A protein surface that mixes oily side chains with charged ones poses a double problem: a binder has to cover the nonpolar patches without stranding any charge away from water. The site considered here was such a surface, formed mostly by helices of a histidine kinase/HSP90-like ATPase domain-containing protein from Chroococcales. All structures and binding effects below were estimated by modelling, and none has been tested experimentally.

The target sequence was: MPSEVLNSPSFPLQFHLQVRTELAALIPVLQWFESHGCPFLPESVLWQCKVALAEGFTNTVRYAHKNLPPTTPIDLELTFSSHSLEIKIWDQGQPFDLQAKLNSPQQDPVAPLEMESDRGLLLMRSLTDTLQYIRTGEGRNCLILQKSF

The starting design, a 65-residue minibinder, was: MNLEEYRALYRLVARFLRFIENSPERYTEAGQIMMMLYRKLLEVLKEVIPEKEKEERERNGLPPN

A model of the two together, with the target as the first chain:
């Protein structure tokens, strides 16, 4: 058989990007996401995930890496399955501010919408099916966003 | 996502857009990117919500023939 349509990739498909912890890197991150997501995602899911990714990336730069040099890497991973997408954002910061907000049962539902980090968390929760923040050792944390489609 | 979930998402994104627009954050590069993303998401939701409303009306209003 000729090497043609039969070479179509099978799931899962995984993609990786590393950028510096700088807000300006949000632009190439979103472009990278769109280039891989556009063939697979319905338009509404694509934009929901773009917003969720932007919120997660911004929280990583501004809060998780607040005291780290701008040369600190952020690793991003996409995993596409036939009906879902997983986005991982790896950081090297202290997890206390973000992890505490994600894991805290005591959040005043009236107050949190005024802080940028709180808006990002609420929106990520609203745009995704699951949202997790885990620590994997050696000072690395992973924000995991998952959306079915 | 059902119709009510889409409506709730629309209201949430619109509220967050207003928060940024009324904040010094609107002048930052990141804030401008976020406002653009929120606006585009709202545009997409404006197309999805009427489609879901039409689907529910057709499902609920379909008479037995």
């Amino acid at each position: 058989m000729p090497s043609e349509v039969l070479n179509s990739p099978s799931f899962p498909l995984q993609f990786h990007l590393q950028v510096r912890t700088e807000l300006a890197a949000l632009i190439p991150v979103l472009q990278w996401f769109e280039s891989h997501g556009c063939p697979f995602l319905p338009e509404s899911v694509l934009w929901q995930c773009k917003v969720a990714l932007a919120e997660g990336f911004t929280n990583t730069v501004r809060y998780a890496h607040k005291n780290l040099p701008p040369t600190t890497p952020i690793d991003l991973e996409l995993t596409f399955s036939s009906h879902s997408l997983e986005i991982k954002i790896w950081d090297q910061g202290q997890p206390f501010d973000l992890q505490a907000k994600l894991n805290s049962p005591q959040q005043d539902p009236v107050a949190p919408l005024e802080m940028e980090s709180d808006r990002g968390l609420l929106l990520m929760r609203s745009l995704t099916d699951t949202l997790q923040y885990i620590r994997t050792g050696e000072g690395r944390n992973c924000l995991i966003l998952q959306k079915s489609f | 996502m059902n119709l009510e979930e889409y409506r709730a998402l629309y209201r949430l994104v619109a509220r967050f857009l207003r928060f940024i627009e009324n904040s010094p954050e609107r002048y930052t590069e990141a804030g401008q990117i976020m406002m653009m993303l929120y606006r585009k998401l709202l545009e997409v939701l404006k197309e999805v919500i009427p489609e879901k409303e039409k689907e529910e009306r057709e499902r609920n209003g379909l008479p037995p023939n």

The binder met the target with two helices and the loop between them. Each mutant was made from the running best, initially this starting design, and compared with it.

The first mutant carried K40Y, in the binder's second helix, where the lysine lay against target W47. The change was predicted to make binding much weaker. The model could not settle on a reliable placement for this mutant, so no new contacts could be read. A rigid aromatic ring may have been unable to follow the tryptophan's surface as lysine's flexible chain did.

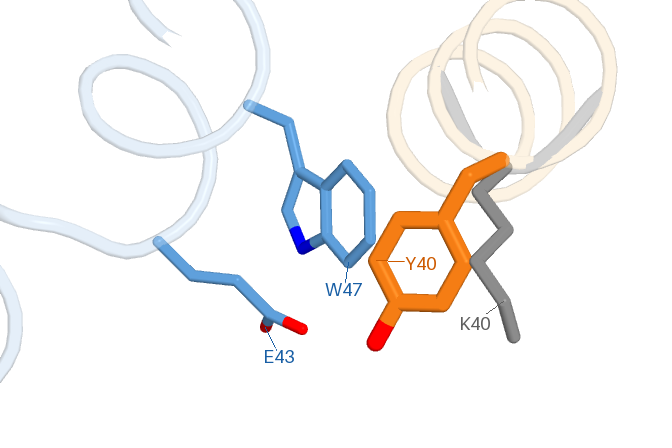
K40Y laid onto the earlier design's pose near target E43 and W47, with the old side chain gray, the new one orange and target residues blue. In every panel, a dashed line is a polar contact in that particular model; the text goes by what most predictions agree on, which may be fewer bonds.

Y6F removed the hydroxyl from a first-helix tyrosine that grazed target S44 and Q48. With Y6F, computed binding came out about equal to the running best. The phenylalanine still brushed Q48, so the hydroxyl seemed to contribute little. The tyrosine stayed.

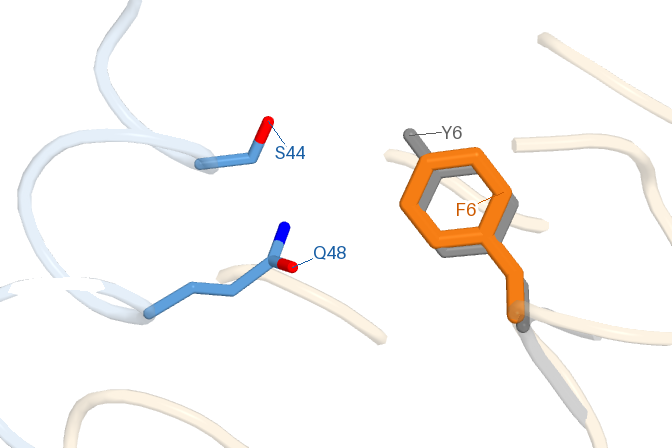
Y6F beside target S44 and Q48.

L41E put an acid in the second helix, where leucine nestled among target W47, Q48 and V51. According to the prediction, this mutant bound far worse than the running best. The glutamate only skimmed those residues and target L127, and binder V44 lost its contact with target E43. A carboxylate is costly to pull out of water, and this largely nonpolar spot probably offered nothing in return.

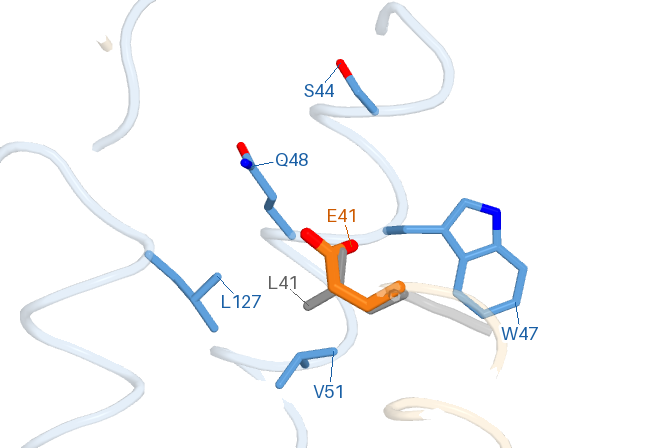
L41E among target S44, W47, Q48, V51 and L127.

E25A trimmed a glutamate in the binder's loop that formed salt bridges with target R62 and R119, while also sitting near the like-charged target E116. Once E25A was introduced, the modelled interaction weakened. The binder adopted another orientation, leaving the alanine in faint contact with target V51, E55 and L123. The salt bridges had apparently helped to position the binder, outweighing any repulsion from E116.

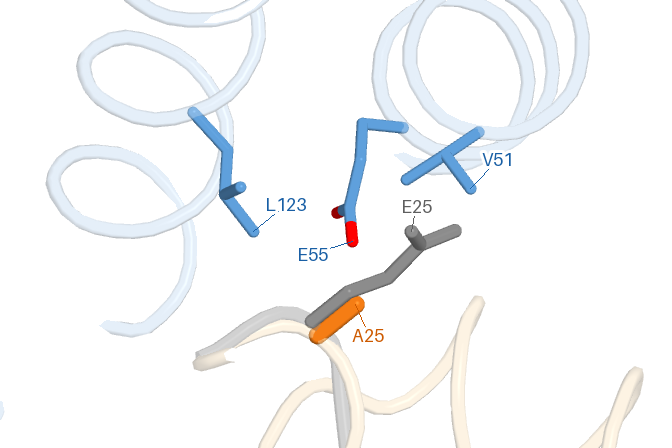
E25A with the old binder laid onto the new pose, near target V51, E55 and L123.

A30T enlarged a second-helix alanine that rested on target L23. Applied to this binder, it was predicted to be highly beneficial for binding. The threonine made only light contact with target L23, T58 and R62. A slightly larger, branched side chain may have suited the space between them, although such faint contacts do not explain so large a gain. The A30T mutant became the running best.

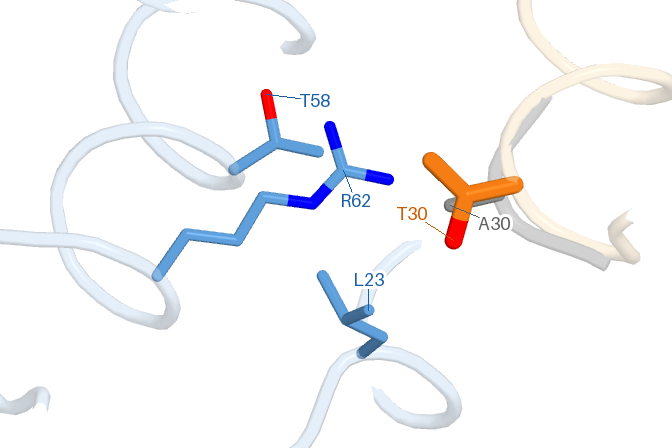
A30T near target L23, T58 and R62.

Y6S took away the whole ring of the binder tyrosine that skirted target S44 and Q48. It made predicted binding essentially no different. The serine had no lasting contact with the target. Since neither the hydroxyl nor the ring was missed, position 6 looked peripheral, and the running best was unchanged.

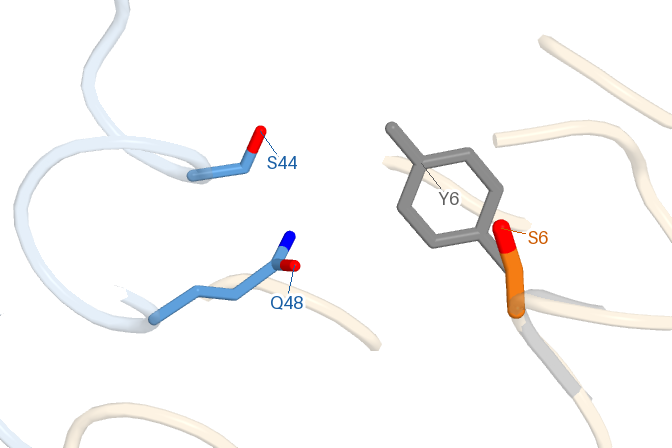
Y6S beside target S44 and Q48.

K40R kept the positive charge of the binder lysine lying along target W47 but altered its shape. With K40R, modelled binding came out weaker than for the running best. Arginine also lay against W47, so the contacts gave no clear explanation. Taken with the tyrosine result, this suggested that charge alone was insufficient and that lysine's slim tip fitted better than a broad, flat group.

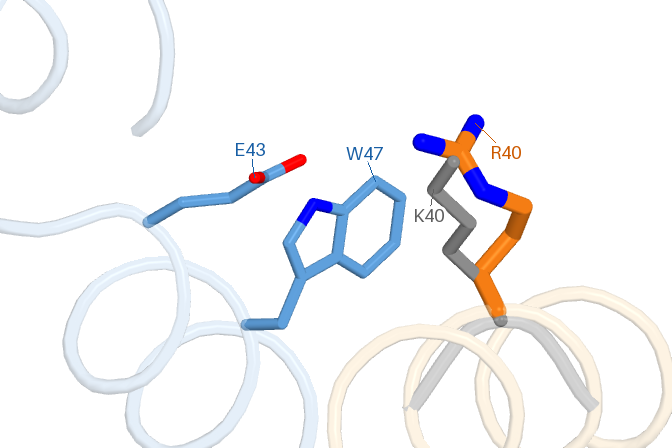
K40R next to target E43 and W47.

R15N shortened a first-helix arginine that hydrogen-bonded to the backbone of target P109 and A111 and leaned on V110. According to the prediction, the mutant bound no differently from the running best, and it was not kept. The asparagine held no steady contact. Hydrogen bonds to an exposed loop compete with water, which may be why losing them cost so little.

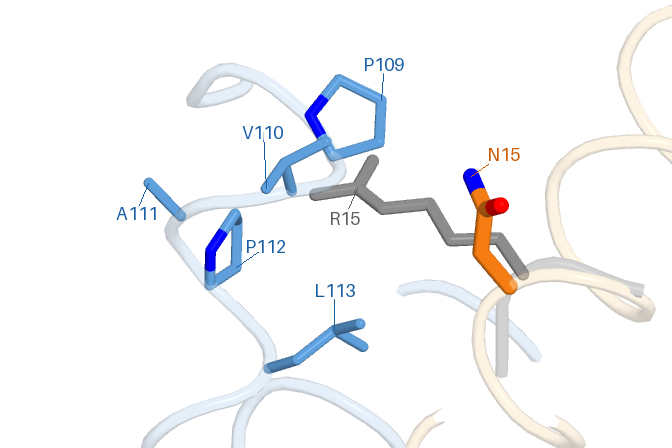
R15N beside target loop residues P109 to L113.

R15Q offered a longer amide in place of the same arginine and its contacts with target P109, V110 and A111. Once R15Q was introduced, the computed interaction persisted more or less unaltered. The glutamine merely brushed target L113, again suggesting that the loop contacts were dispensable. The arginine remained.

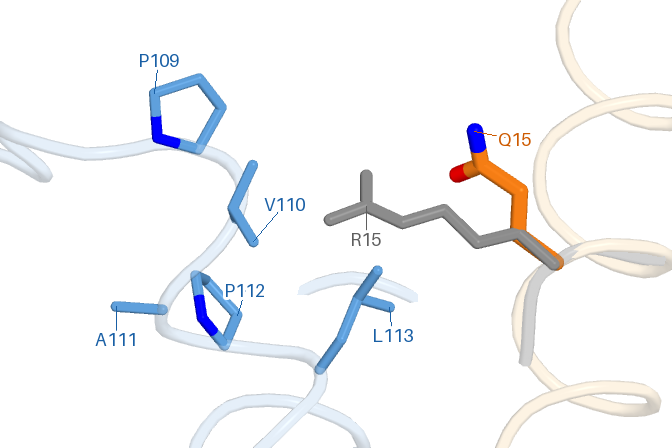
R15Q alongside target P109, V110, A111, P112 and L113.

F16E replaced a first-helix phenylalanine, which touched target L113, R119, L122 and L123, with an acid. Applied to the running best, it was predicted to be beneficial for binding. The glutamate gave up the leucine contacts but lay along R119 and formed a salt bridge with it. Elsewhere, binder L9 gained contact with target S126, and binder L37 with target K50. Pairing with the arginine, perhaps helped by a small resettling of the helices, seemed worth more than the ring's nonpolar contacts. The design with A30T+F16E became the running best.

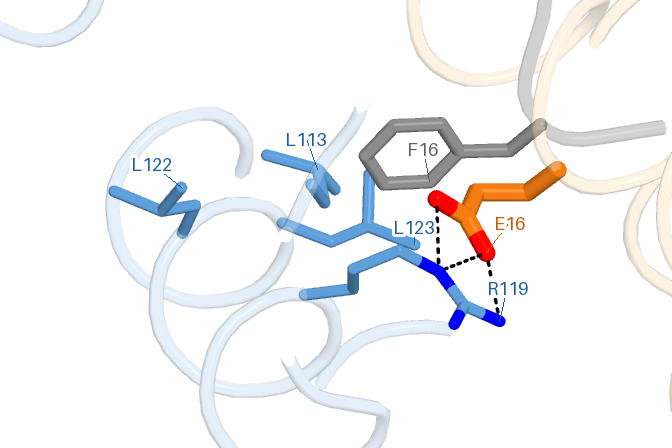
F16E among target L113, R119, L122 and L123.

R15Q was then made on this new background, where the binder's arginine only grazed target L113. It made no appreciable difference to predicted binding and was not carried forward. The glutamine found no regular partner, consistent with a position that added little in either setting.

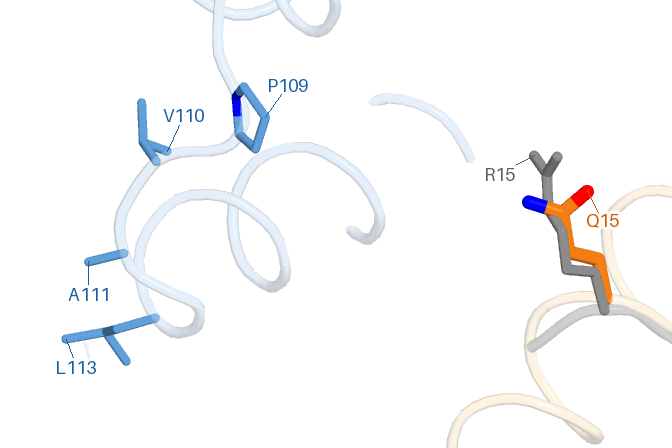
R15Q near target P109, V110, A111 and L113.

L9K placed a charge in the first helix, where leucine fitted against target Q48, S126 and L127. With L9K, computed binding came out far weaker than for the running best. The lysine lost all three partners and had only a glancing contact with target I27, on another part of the site. This suggested that the binder had shifted rather than bury an amino group beside L127.

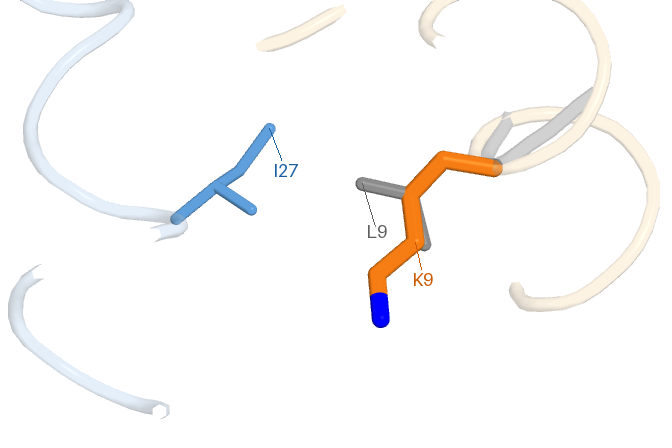
L9K with the old binder laid onto the new pose, near target I27.

L12M exchanged a first-helix leucine, seated on target L122 and L123, for a more flexible nonpolar residue. According to the prediction, the mutant bound about as well as the running best. Methionine kept L123 and reached S126 instead of L122, while binder L37 lost touch with target K50. The patch seemed tolerant of another nonpolar shape, but with no gain the leucine stayed.

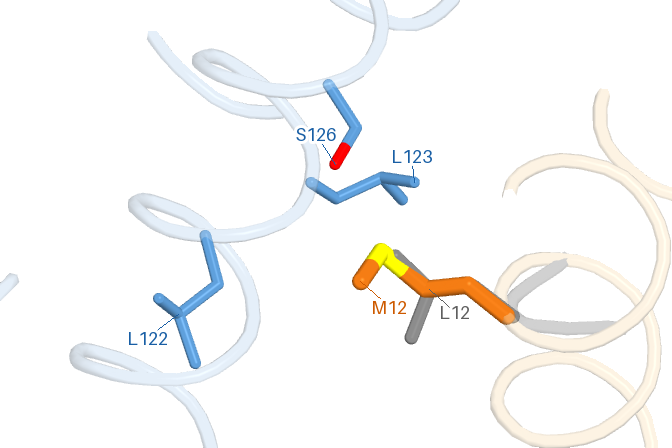
L12M against target L122, L123 and S126.

L12A cut the same leucine back to a methyl group, removing most of what covered target L122 and L123. Once L12A was introduced, the modelled interaction remained about as strong, and the running best stood. The alanine only just reached L123, so bulk at position 12 was apparently not essential. Binder E47 also moved away from the like-charged target E43, which may have offset some lost packing.

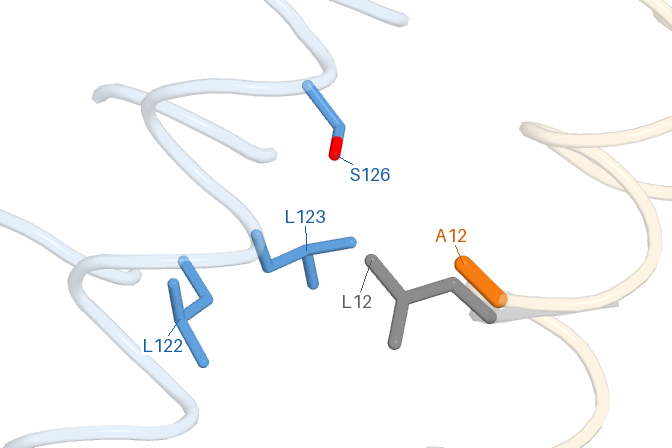
L12A near target L122, L123 and S126.

L37I swapped a second-helix leucine for its isomer, at a position in contact with target L30, W47 and K50. Applied to this binder, it was predicted to be severely detrimental to binding. Isoleucine kept W47 and picked up V51 but lost L30 and K50. The two residues are similarly hydrophobic, so shape was the likely cause: isoleucine branches next to the backbone, whereas leucine carries its branch farther out, where it could reach L30.

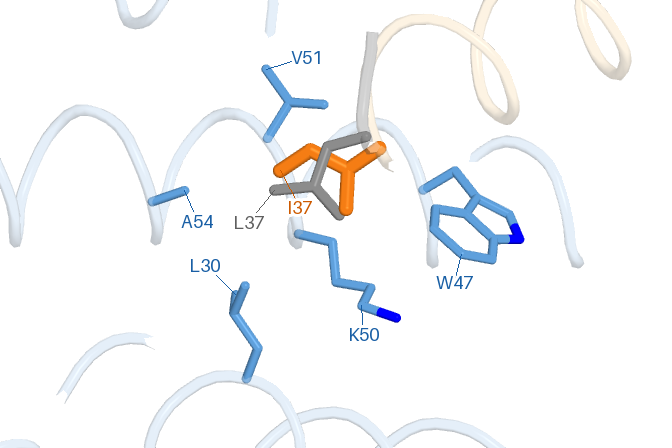
L37I among target L30, W47, K50, V51 and A54.

T30V replaced a hydroxyl with a methyl on the binder threonine, which lightly touched target L23, L26, T58 and R62. It made predicted binding much the same, so the threonine was retained. The valine sat firmly against L23. Because the two residues are close in shape, threonine's advantage over alanine probably came from size and branching rather than hydrogen bonding.

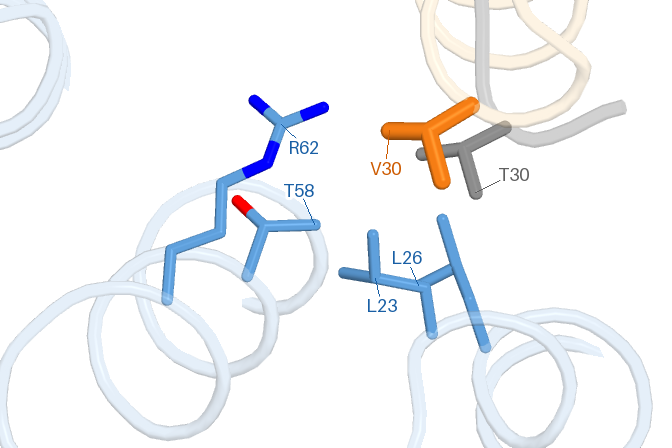
T30V near target L23, L26, T58 and R62.

I33L altered the branching of a second-helix isoleucine that pressed against target L26 and I27. With I33L, modelled binding came out about level with the running best, which stayed in place. Leucine kept L26 and traded I27 for target L30. Unlike position 37, this spot seemed to offer either isomer a comparable nonpolar surface.

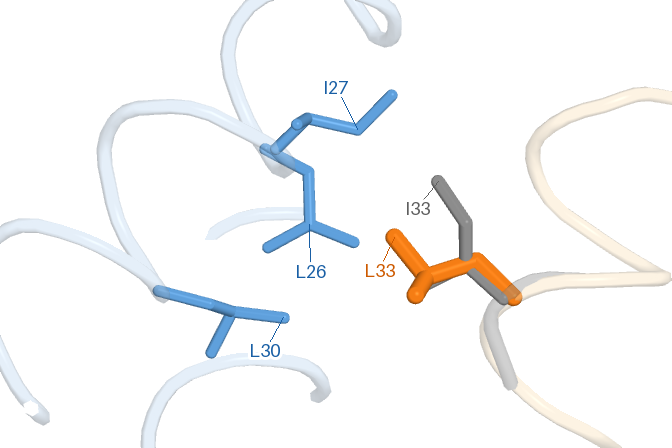
I33L beside target L26, I27 and L30.

V48R introduced a long, charged side chain toward the end of the second helix, where valine just grazed target S44. According to the prediction, the mutant bound no differently from the running best, and it was set aside. The arginine made no persistent contact and presumably pointed into solvent, where its charge cost little.

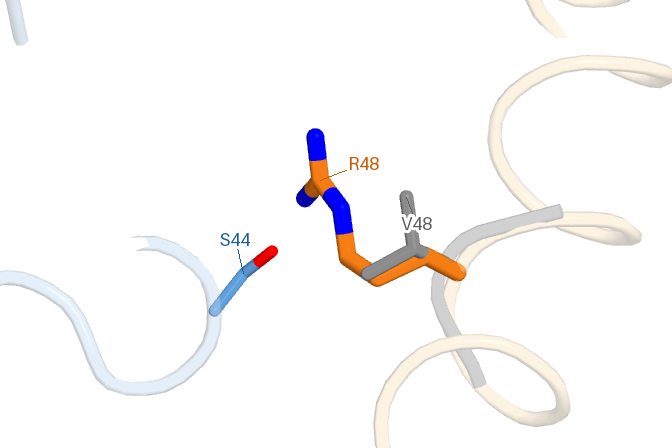
V48R near target S44.

L12K put a positive charge where the binder's leucine covered target L122 and L123. Once L12K was introduced, the predicted interaction weakened sharply. The binder docked in another arrangement, with no stable target contact for the lysine. Since both methionine and alanine had been tolerated, the likely trouble was a charge facing the two leucines, rather than the loss of leucine's bulk.

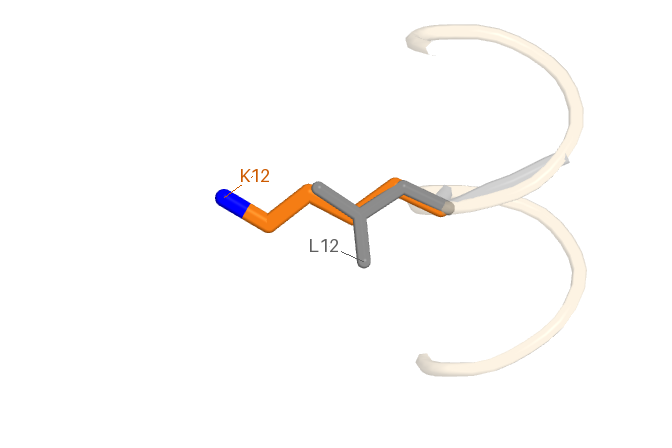
L12K with the old binder laid onto the new pose and no target residue close enough to be drawn.

The best design overall carried A30T+F16E. It was predicted to bind far better than the starting design, and its interface was modelled with confidence.

Its sequence was: MNLEEYRALYRLVARELRFIENSPERYTETGQIMMMLYRKLLEVLKEVIPEKEKEERERNGLPPN

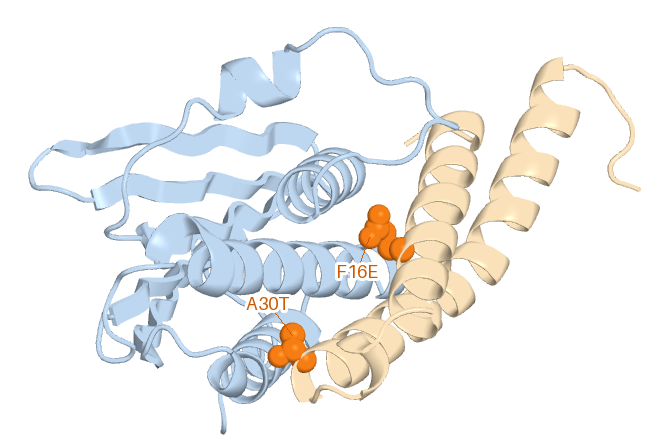
The whole final complex, with the target pale blue, the binder pale orange and the side chains that differ from the start shown as orange spheres.

For this target, the predictions favored a nonpolar core with acids placed beside the target's arginines. In the core, binder L9 met target Q48, S126 and L127, binder L41 met W47, Q48 and V51, and binder L37 met L30, W47 and K50. Leucine was preferred to the one alternative tried at each, and lysine was the best residue tried at position 40, against target W47. Binder position 12 accepted nonpolar side chains large or small, and position 33 took isoleucine or leucine. Position 30 did best with a small branched residue, threonine or valine, near target L23. Glutamates were favored at binder positions 16 and 25, paired in the final model with target R119 and R62, respectively. Binder F19, M34, Y38 and V44 also lined the interface, with Y38 hydrogen-bonded to target E55, but they were never varied.

Binder positions 6, 15 and 48 tolerated every change tried. The changes to avoid, by these predictions, were lysine at 9 or 12, glutamate at 41, isoleucine at 37, tyrosine or arginine at 40, and removal of the acid at 25. Charge was favored where the target offered an opposite charge to pair with, and disfavored where it displaced a leucine from the nonpolar core.